# Mutations in a minibinder against methylated-DNA--protein-cysteine methyltransferase

The target is methylated-DNA--protein-cysteine methyltransferase from Atopobiaceae.

Target sequence: MYLTEYRTPTIGTLTLASDGTGVTGCWFNNGRYFGYGVNESMERSDSLAVFDRVRRWLDRYFAGETPDPRELTLTARATEFQLRVREAMLDIPYGQTTTYGAIAKRLEAETGRRQSARAVGGAVGRNPLCLIVPCHRVIGSNGSLTGFGGGIDTKVRLLEHEGAMRDGFWRPKRGTAL

Starting binder sequence: SVAERKRYILAAMRESMAAIDARGDDDDGPDGPNGVVVRARLSSDDPEPRDYTASELFRALKALQ

Predicted structure:
């Protein structure tokens, strides 16, 4: 596994990981679940073509463009459930939000089995491709800003950047904030 | 040595990930993956084992790069 860093203009440093072909990780360095999904040796490599593509995508994002995350090859490890949640997050348009419950309802329709908003929240919080897979766009049904592994302040800044903050969104209590 | 320390950390990381994976998709509690700790030494020089989360182990491994 290869790694590098990307300094964002406003919200700190990301660690990027790759298997050489695709992106296997993107985490805020101060994030609660930093490095989730990694169980291999790592090597710093700043010059991989995959990292050049991710840097250009991130440059466009922070410049105020709306780059499509499906332009990137995403190879992060996931269970079948985690992959379904990832696909649901990838479908959330820039500047919009959805809820954990809405994702659970979508997965119930796809699988024919009951799905838990709590289990969806777990998969959203564990997302190893933070920002690229837009886990910051998933909100509690009551407007709660919980469930982002990069922390609530970073979630708010990303939503503000995208123009997706709404009246009625609220910060959870300190003991339940990520 | 750095190589020895990396081997210890990688062994603990694999144990941590296996324990997290064994919990299933809907057992994410308020602490999420950080609710799982493994008790480990990170080198032969450590006087006694400590509890580590997956993120603590990853930070320790990244610091050796």
């Amino acid at each position: 596994m290869y790694l590098t860093e990307y300094r964002t203009p406003t919200i700190g440093t990301l660690t990027l990981a790759s298997d050489g072909t695709g992106v296997t990780g993107c985490w805020f360095n101060n994030g609660r679940y930093f490095g989730y999904g990694v169980n291999e040796s790592m090597e710093r490599s700043d010059s991989l073509a995959v990292f050049d593509r991710v840097r250009r995508w991130l440059d466009r994002y922070f410049a105020g463009e709306t780059p499509d995350p499906r332009e990137l090859t995403l190879t992060a490890r996931a269970t079948e459930f985690q992959l379904r949640v990832r696909e649901a997050m990838l479908d959330i348009p820039y500047g919009q939000t959805t809820t954990y419950g809405a994702i659970a309802k979508r997965l119930e329709a796809e699988t024919g089995r009951r799905q838990s908003a709590r289990a969806v929240g777990g998969a959203v919080g564990r997302n190893p491709l933070c920002l690229i897979v837009p886990c910051h766009r998933v909100i509690g049904s009551n407007g709660s800003l919980t469930g982002f592994g990069g922390g609530i302040d970073t979630k708010v800044r990303l939503l503000e950047h995208e123009g997706a903050m709404r009246d009625g969104f609220w910060r959870p209590k300190r003991g339940t904030a990520l | 040595s750095v190589a020895e320390r990396k081997r210890y950390i990688l062994a603990a990381m694999r144990e941590s990930m296996a324990a997290i994976d064994a919990r299933g998709d809907d057992d994410d509690g308020p602490d999420g993956p950080n609710g799982v700790v493994v008790r480990a030494r990170l080198s032969s020089d450590d006087p006694e084992p400590r509890d580590y989360t997956a993120s603590e182990l990853f930070r320790a491994l990244k610091a050796l790069q």

All structures and binding outcomes here are computed predictions, untested by experiment.

## S55M

S55M reduces predicted binding relative to the starting design, our first baseline. In the binder's second helix, S55 hydrogen-bonds to the backbone of target loop residues R32 and F34. Methionine lacks the hydroxyl and may be too bulky so close to the loop, though the mutant cannot be placed reliably enough to check. Serine stays.

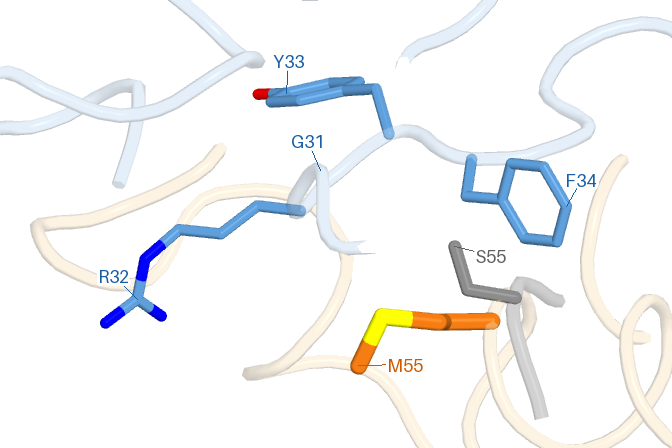
S55M beside target residues G31 to F34, with the old side chain in gray, the new one in orange and the target's residues in blue. Dashes in these pictures mark polar contacts in a single prediction; the text counts only contacts that most of the models share.

## K62E

K62E, also in the second helix, is predicted to weaken binding. The lysine forms a salt bridge with target E5 and lies against target T15 and F34. Glutamate would put a negative charge near E5, plausibly turning attraction into repulsion, but the mutant's position on the target is uncertain. The baseline stands.

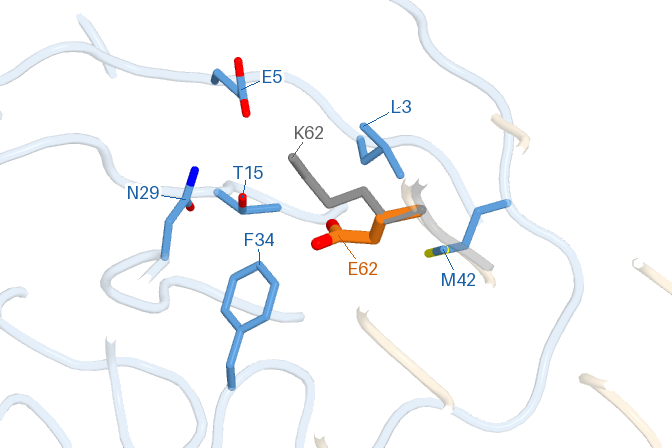
K62E overlaid on the baseline pose, near target E5, T15 and F34.

## F58L

F58L brings a large predicted loss and is dropped. From the second helix, F58 nestles among target W27, F34, G35, V38 and M42, a mostly hydrophobic patch. The mutant yields no dependable binding geometry. Leucine is hydrophobic too, so the likely problem is that it cannot cover this surface as a broad aromatic ring does.

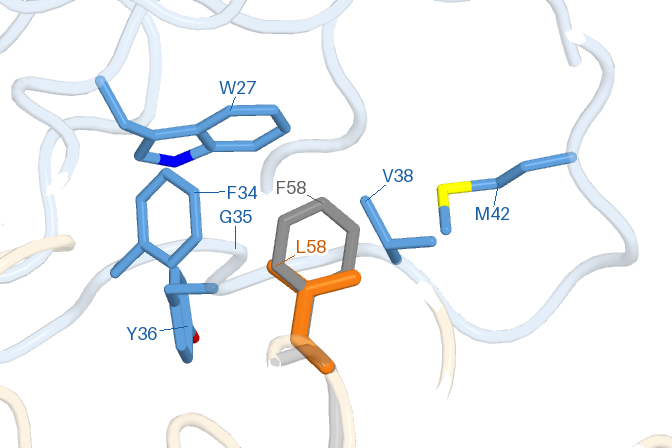
F58L overlaid on the baseline pose, among target W27, F34, V38 and M42.

## Q65N

With Q65N, predicted binding is essentially unchanged. Q65, the binder's last residue, rests against target M42, whereas the shorter asparagine only grazes target M42, E43 and R44. This terminal contact appears to contribute little, and the baseline keeps glutamine.

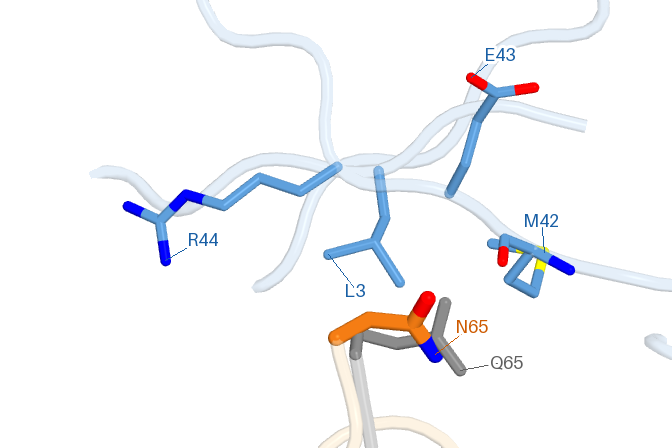
Q65N with target L3, M42, E43 and R44.

## R14E

R14E leaves predicted binding about the same despite reversing a charge. R14, in the binder's first helix, hydrogen-bonds to the backbone of target N39, which glutamate hardly reaches. Elsewhere, binder M13 shifts from target V38 to N39, binder P30 meets target G121 and G147, and binder P33 leaves target Y36. These changes may offset one another. Arginine is retained.

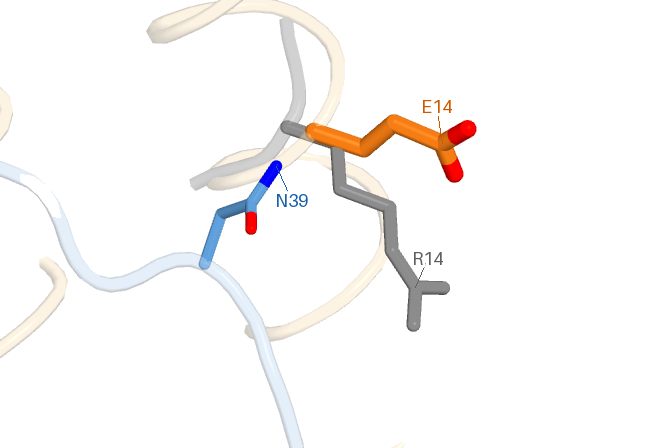
R14E next to target N39.

## F58M

Predicted binding is sharply reduced by F58M, so the baseline holds. Methionine's flexibility might seem suited to the patch around target W27, F34 and M42, yet no trustworthy pose emerges. As with leucine, hydrophobicity alone seems a poor substitute for the ring's size and flat shape.

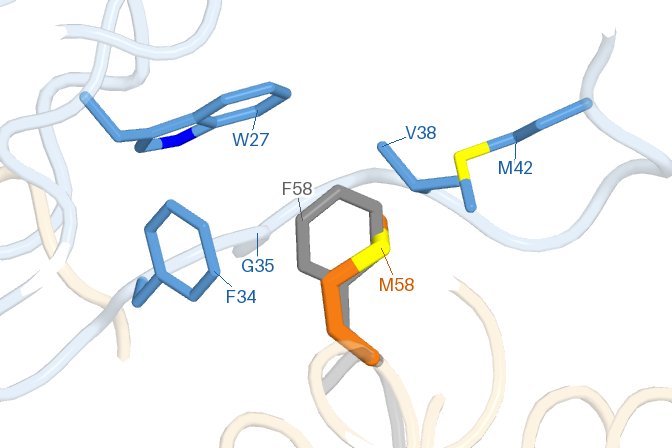
F58M superimposed on the baseline pose, with target W27, F34, V38 and M42.

## K62Q

K62Q gives a predicted loss and is set aside. Glutamine is polar but neutral, so it cannot preserve the salt bridge to target E5. Its contacts are too uncertain to read, but the outcome suggests that removing the attraction is costly even without adding repulsion.

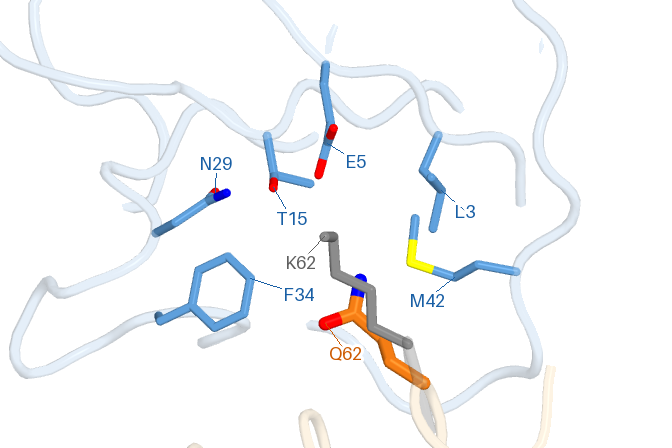
K62Q near target E5, T15 and F34.

## K62A

K62A is predicted to weaken binding. Alanine removes both the charge that pairs with target E5 and the long chain that reaches target T15 and F34. The modelled complex is again unreliable, so these contributions cannot be separated. Lysine stays.

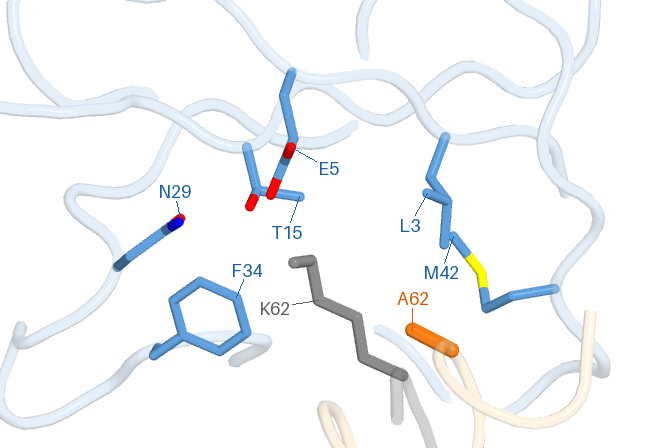
K62A with target E5, T15 and F34.

## A54H

A54H produces a large predicted gain. Alanine at this second-helix position has no consistent contact with the target, while histidine hydrogen-bonds to the backbone of target G35 and V38. Binder P33 loses its contact with target Y36, apparently a small price.

Loops often leave backbone groups available for pairing, and histidine's ring can both donate and accept hydrogen bonds. It probably adds an anchor beside the patch that binder F58 occupies. The A54H mutant becomes the baseline.

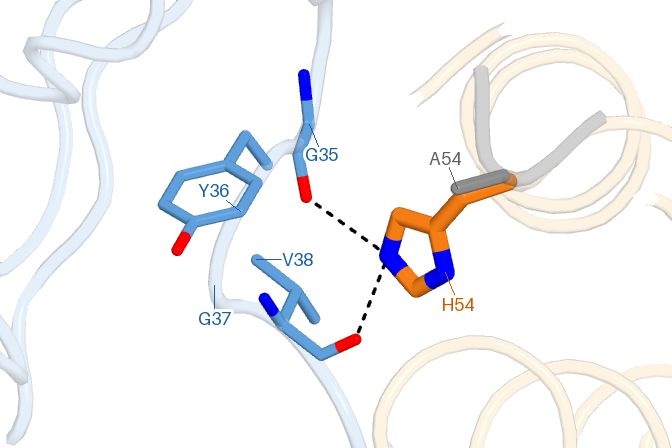
A54H alongside target G35, Y36, G37 and V38.

## Q65N on the A54H baseline

Predicted binding is again about unchanged by Q65N. As before, glutamine's contact with target M42 gives way to a light brush against target M42, E43 and R44. Seeing this in both backgrounds supports the idea that the terminus tolerates a shorter side chain. The mutation is not carried forward.

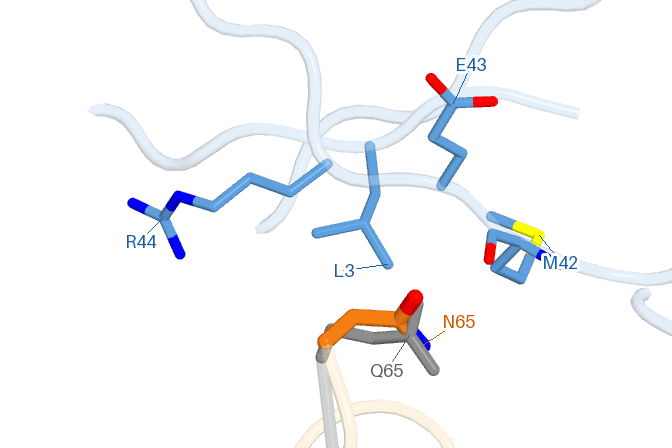
Q65N beside target M42, E43 and R44.

## K62Q on the A54H baseline

K62Q reduces predicted binding here too, and this time the contacts can be read. The salt bridge to target E5 disappears, and glutamine only skims target L3, T15 and F34. Binder R59 also loses its hydrogen bond to the backbone of target G31. Lysine seems to supply both charge and packing, and it remains in place.

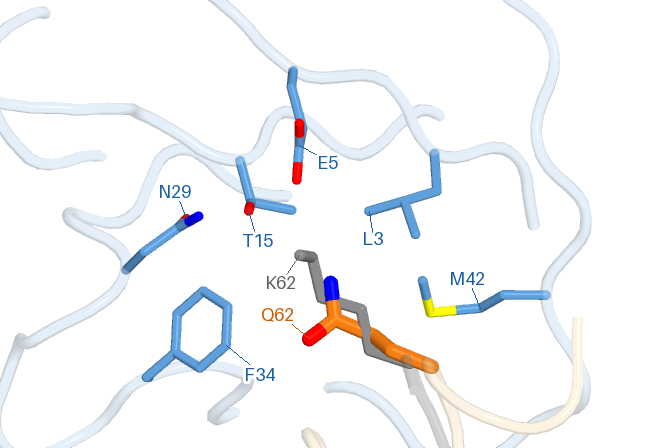
K62Q among target L3, E5, T15 and F34.

## L61M

L61M is predicted to strengthen binding. Both leucine and methionine at this second-helix position lie against target M42, but the longer, unbranched methionine may fit it more comfortably.

Other contacts shift as well. Binder D25 meets target T79, binder P33 regains target Y36, and a backbone hydrogen bond from binder D31 moves from target R32 to Y33. Binder S55 and R59 lose hydrogen bonds to target R32 and G31, respectively. No single contact clearly explains the gain. The baseline is now A54H+L61M.

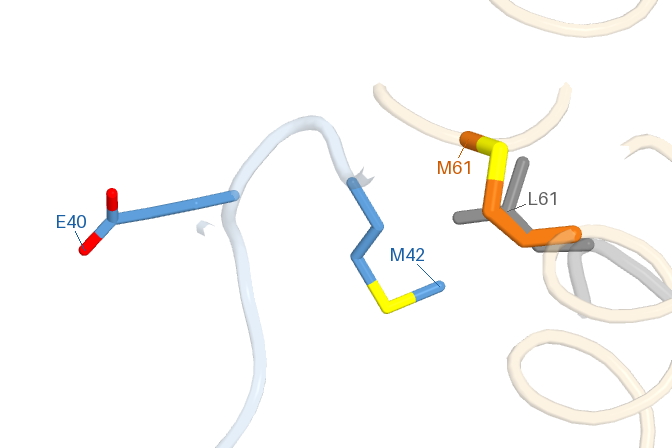
L61M with target E40 and M42.

## R59W

R59W results in a predicted loss. In the second helix, R59 hydrogen-bonds to the backbone of target N29 and leans on target F34. Tryptophan keeps both interactions and adds packing against N29, so the local contacts do not explain the outcome.

Farther away, binder L10 leaves target S41 and binder D25 trades target T79 for Q82, while binder I20 and G24 gain contacts. The bulky ring may shift the binder, or arginine's charge may matter. The baseline keeps R59.

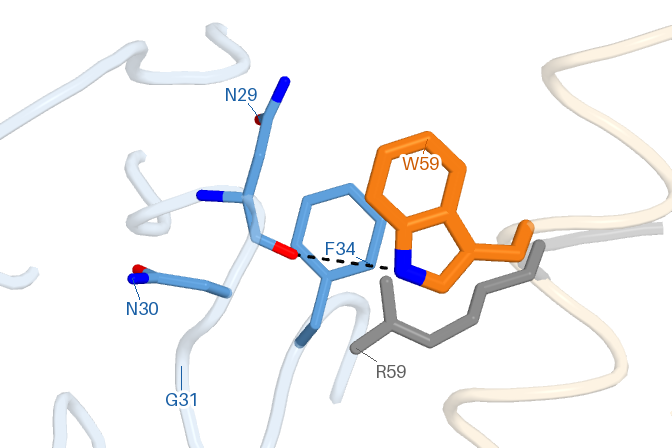
R59W near target N29, N30, G31 and F34.

## R14S

R14S greatly reduces predicted binding and is discarded. Serine gives up arginine's hydrogen bond and close packing with target N39. Binder L10 and D25 lose packing with target S41 and T79, respectively, while binder M13 and P30 rearrange as they do in R14E.

Recall that R14E also loses the N39 hydrogen bond, with little effect, so that bond alone cannot account for both outcomes. Side-chain length may matter, or the present baseline may depend more on arginine than the starting design does.

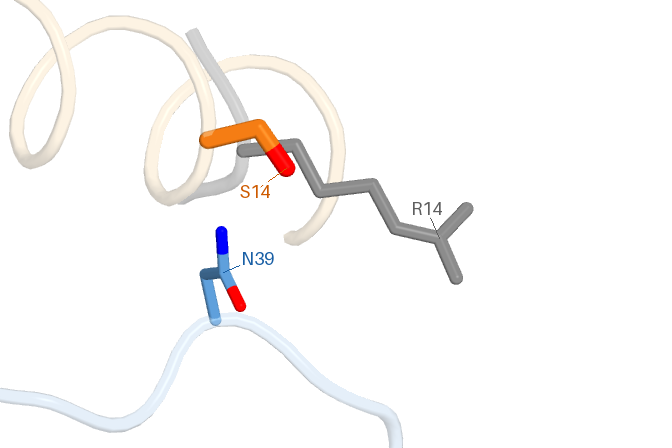
R14S beside target N39.

## K62N

A large predicted loss follows from K62N. Short, neutral asparagine forms no salt bridge with target E5, loses target T15 and makes only glancing contact with target L3, F34 and M42. The binder's loop also rearranges, losing hydrogen bonds to target T79 and R32 while gaining one to target R118. Every replacement at position 62 is consistent with a need for positive charge and reach, and lysine is kept.

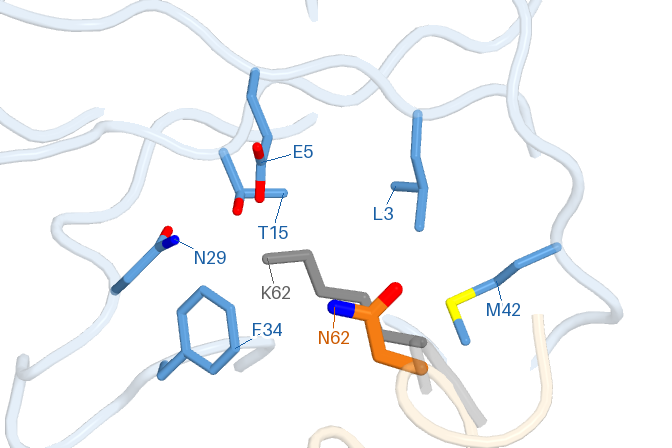
K62N with target L3, E5, T15, F34 and M42.

## F58V

F58V is predicted to weaken binding severely, and the baseline stands. Valine is probably too small to span the patch around target W27, F34 and M42, and its branching near the backbone is generally unfavorable in helices. Even with binder H54 and M61 present, the mutant finds no convincing placement.

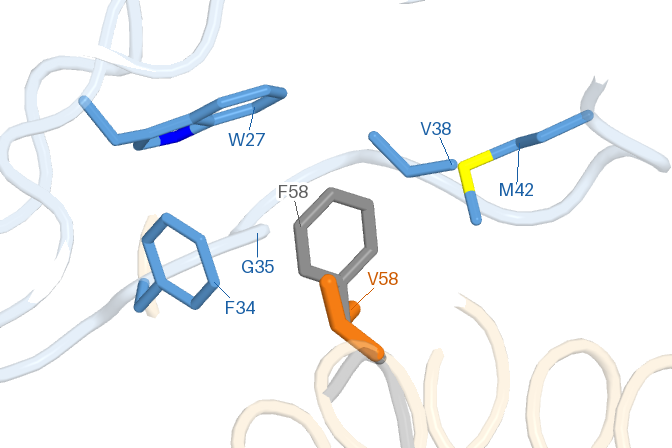
F58V overlaid on the baseline pose, among target W27, F34, V38 and M42.

## What the target wants from a binder

The best design in this series is A54H+L61M, with a confidently modelled interface and predicted binding much improved over the start.

Final binder sequence: SVAERKRYILAAMRESMAAIDARGDDDDGPDGPNGVVVRARLSSDDPEPRDYTHSELFRAMKALQ

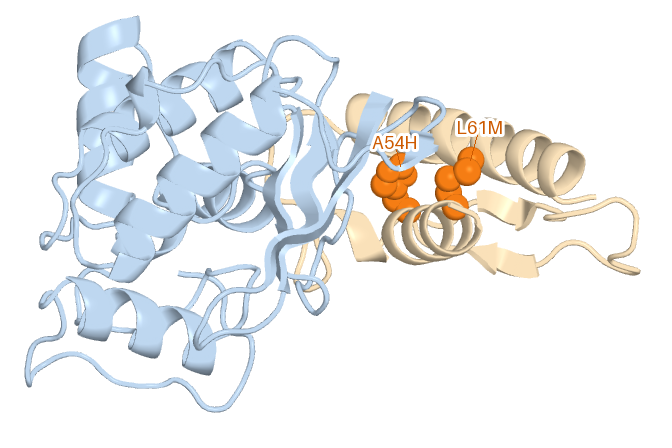
The final complex, with the target in pale blue, the binder in pale orange and binder H54 and M61 as orange spheres.

The predictions favor a binder whose second helix grips the target loop around F34 and the neighboring strands. On the binder, they favor phenylalanine at 58 for the hydrophobic patch, histidine at 54 and a small serine at 55 for hydrogen bonds to the loop's backbone, methionine at 61 against target M42, and a long, positive lysine at 62 opposite target E5.

Arginine is the safer choice at binder positions 14 and 59, although glutamate at 14 is tolerated in the starting design. Position 65 accepts either glutamine or asparagine. The predictions argue against smaller, nonaromatic residues at 58, neutral or acidic ones at 62, methionine at 55, tryptophan at 59 and serine at 14.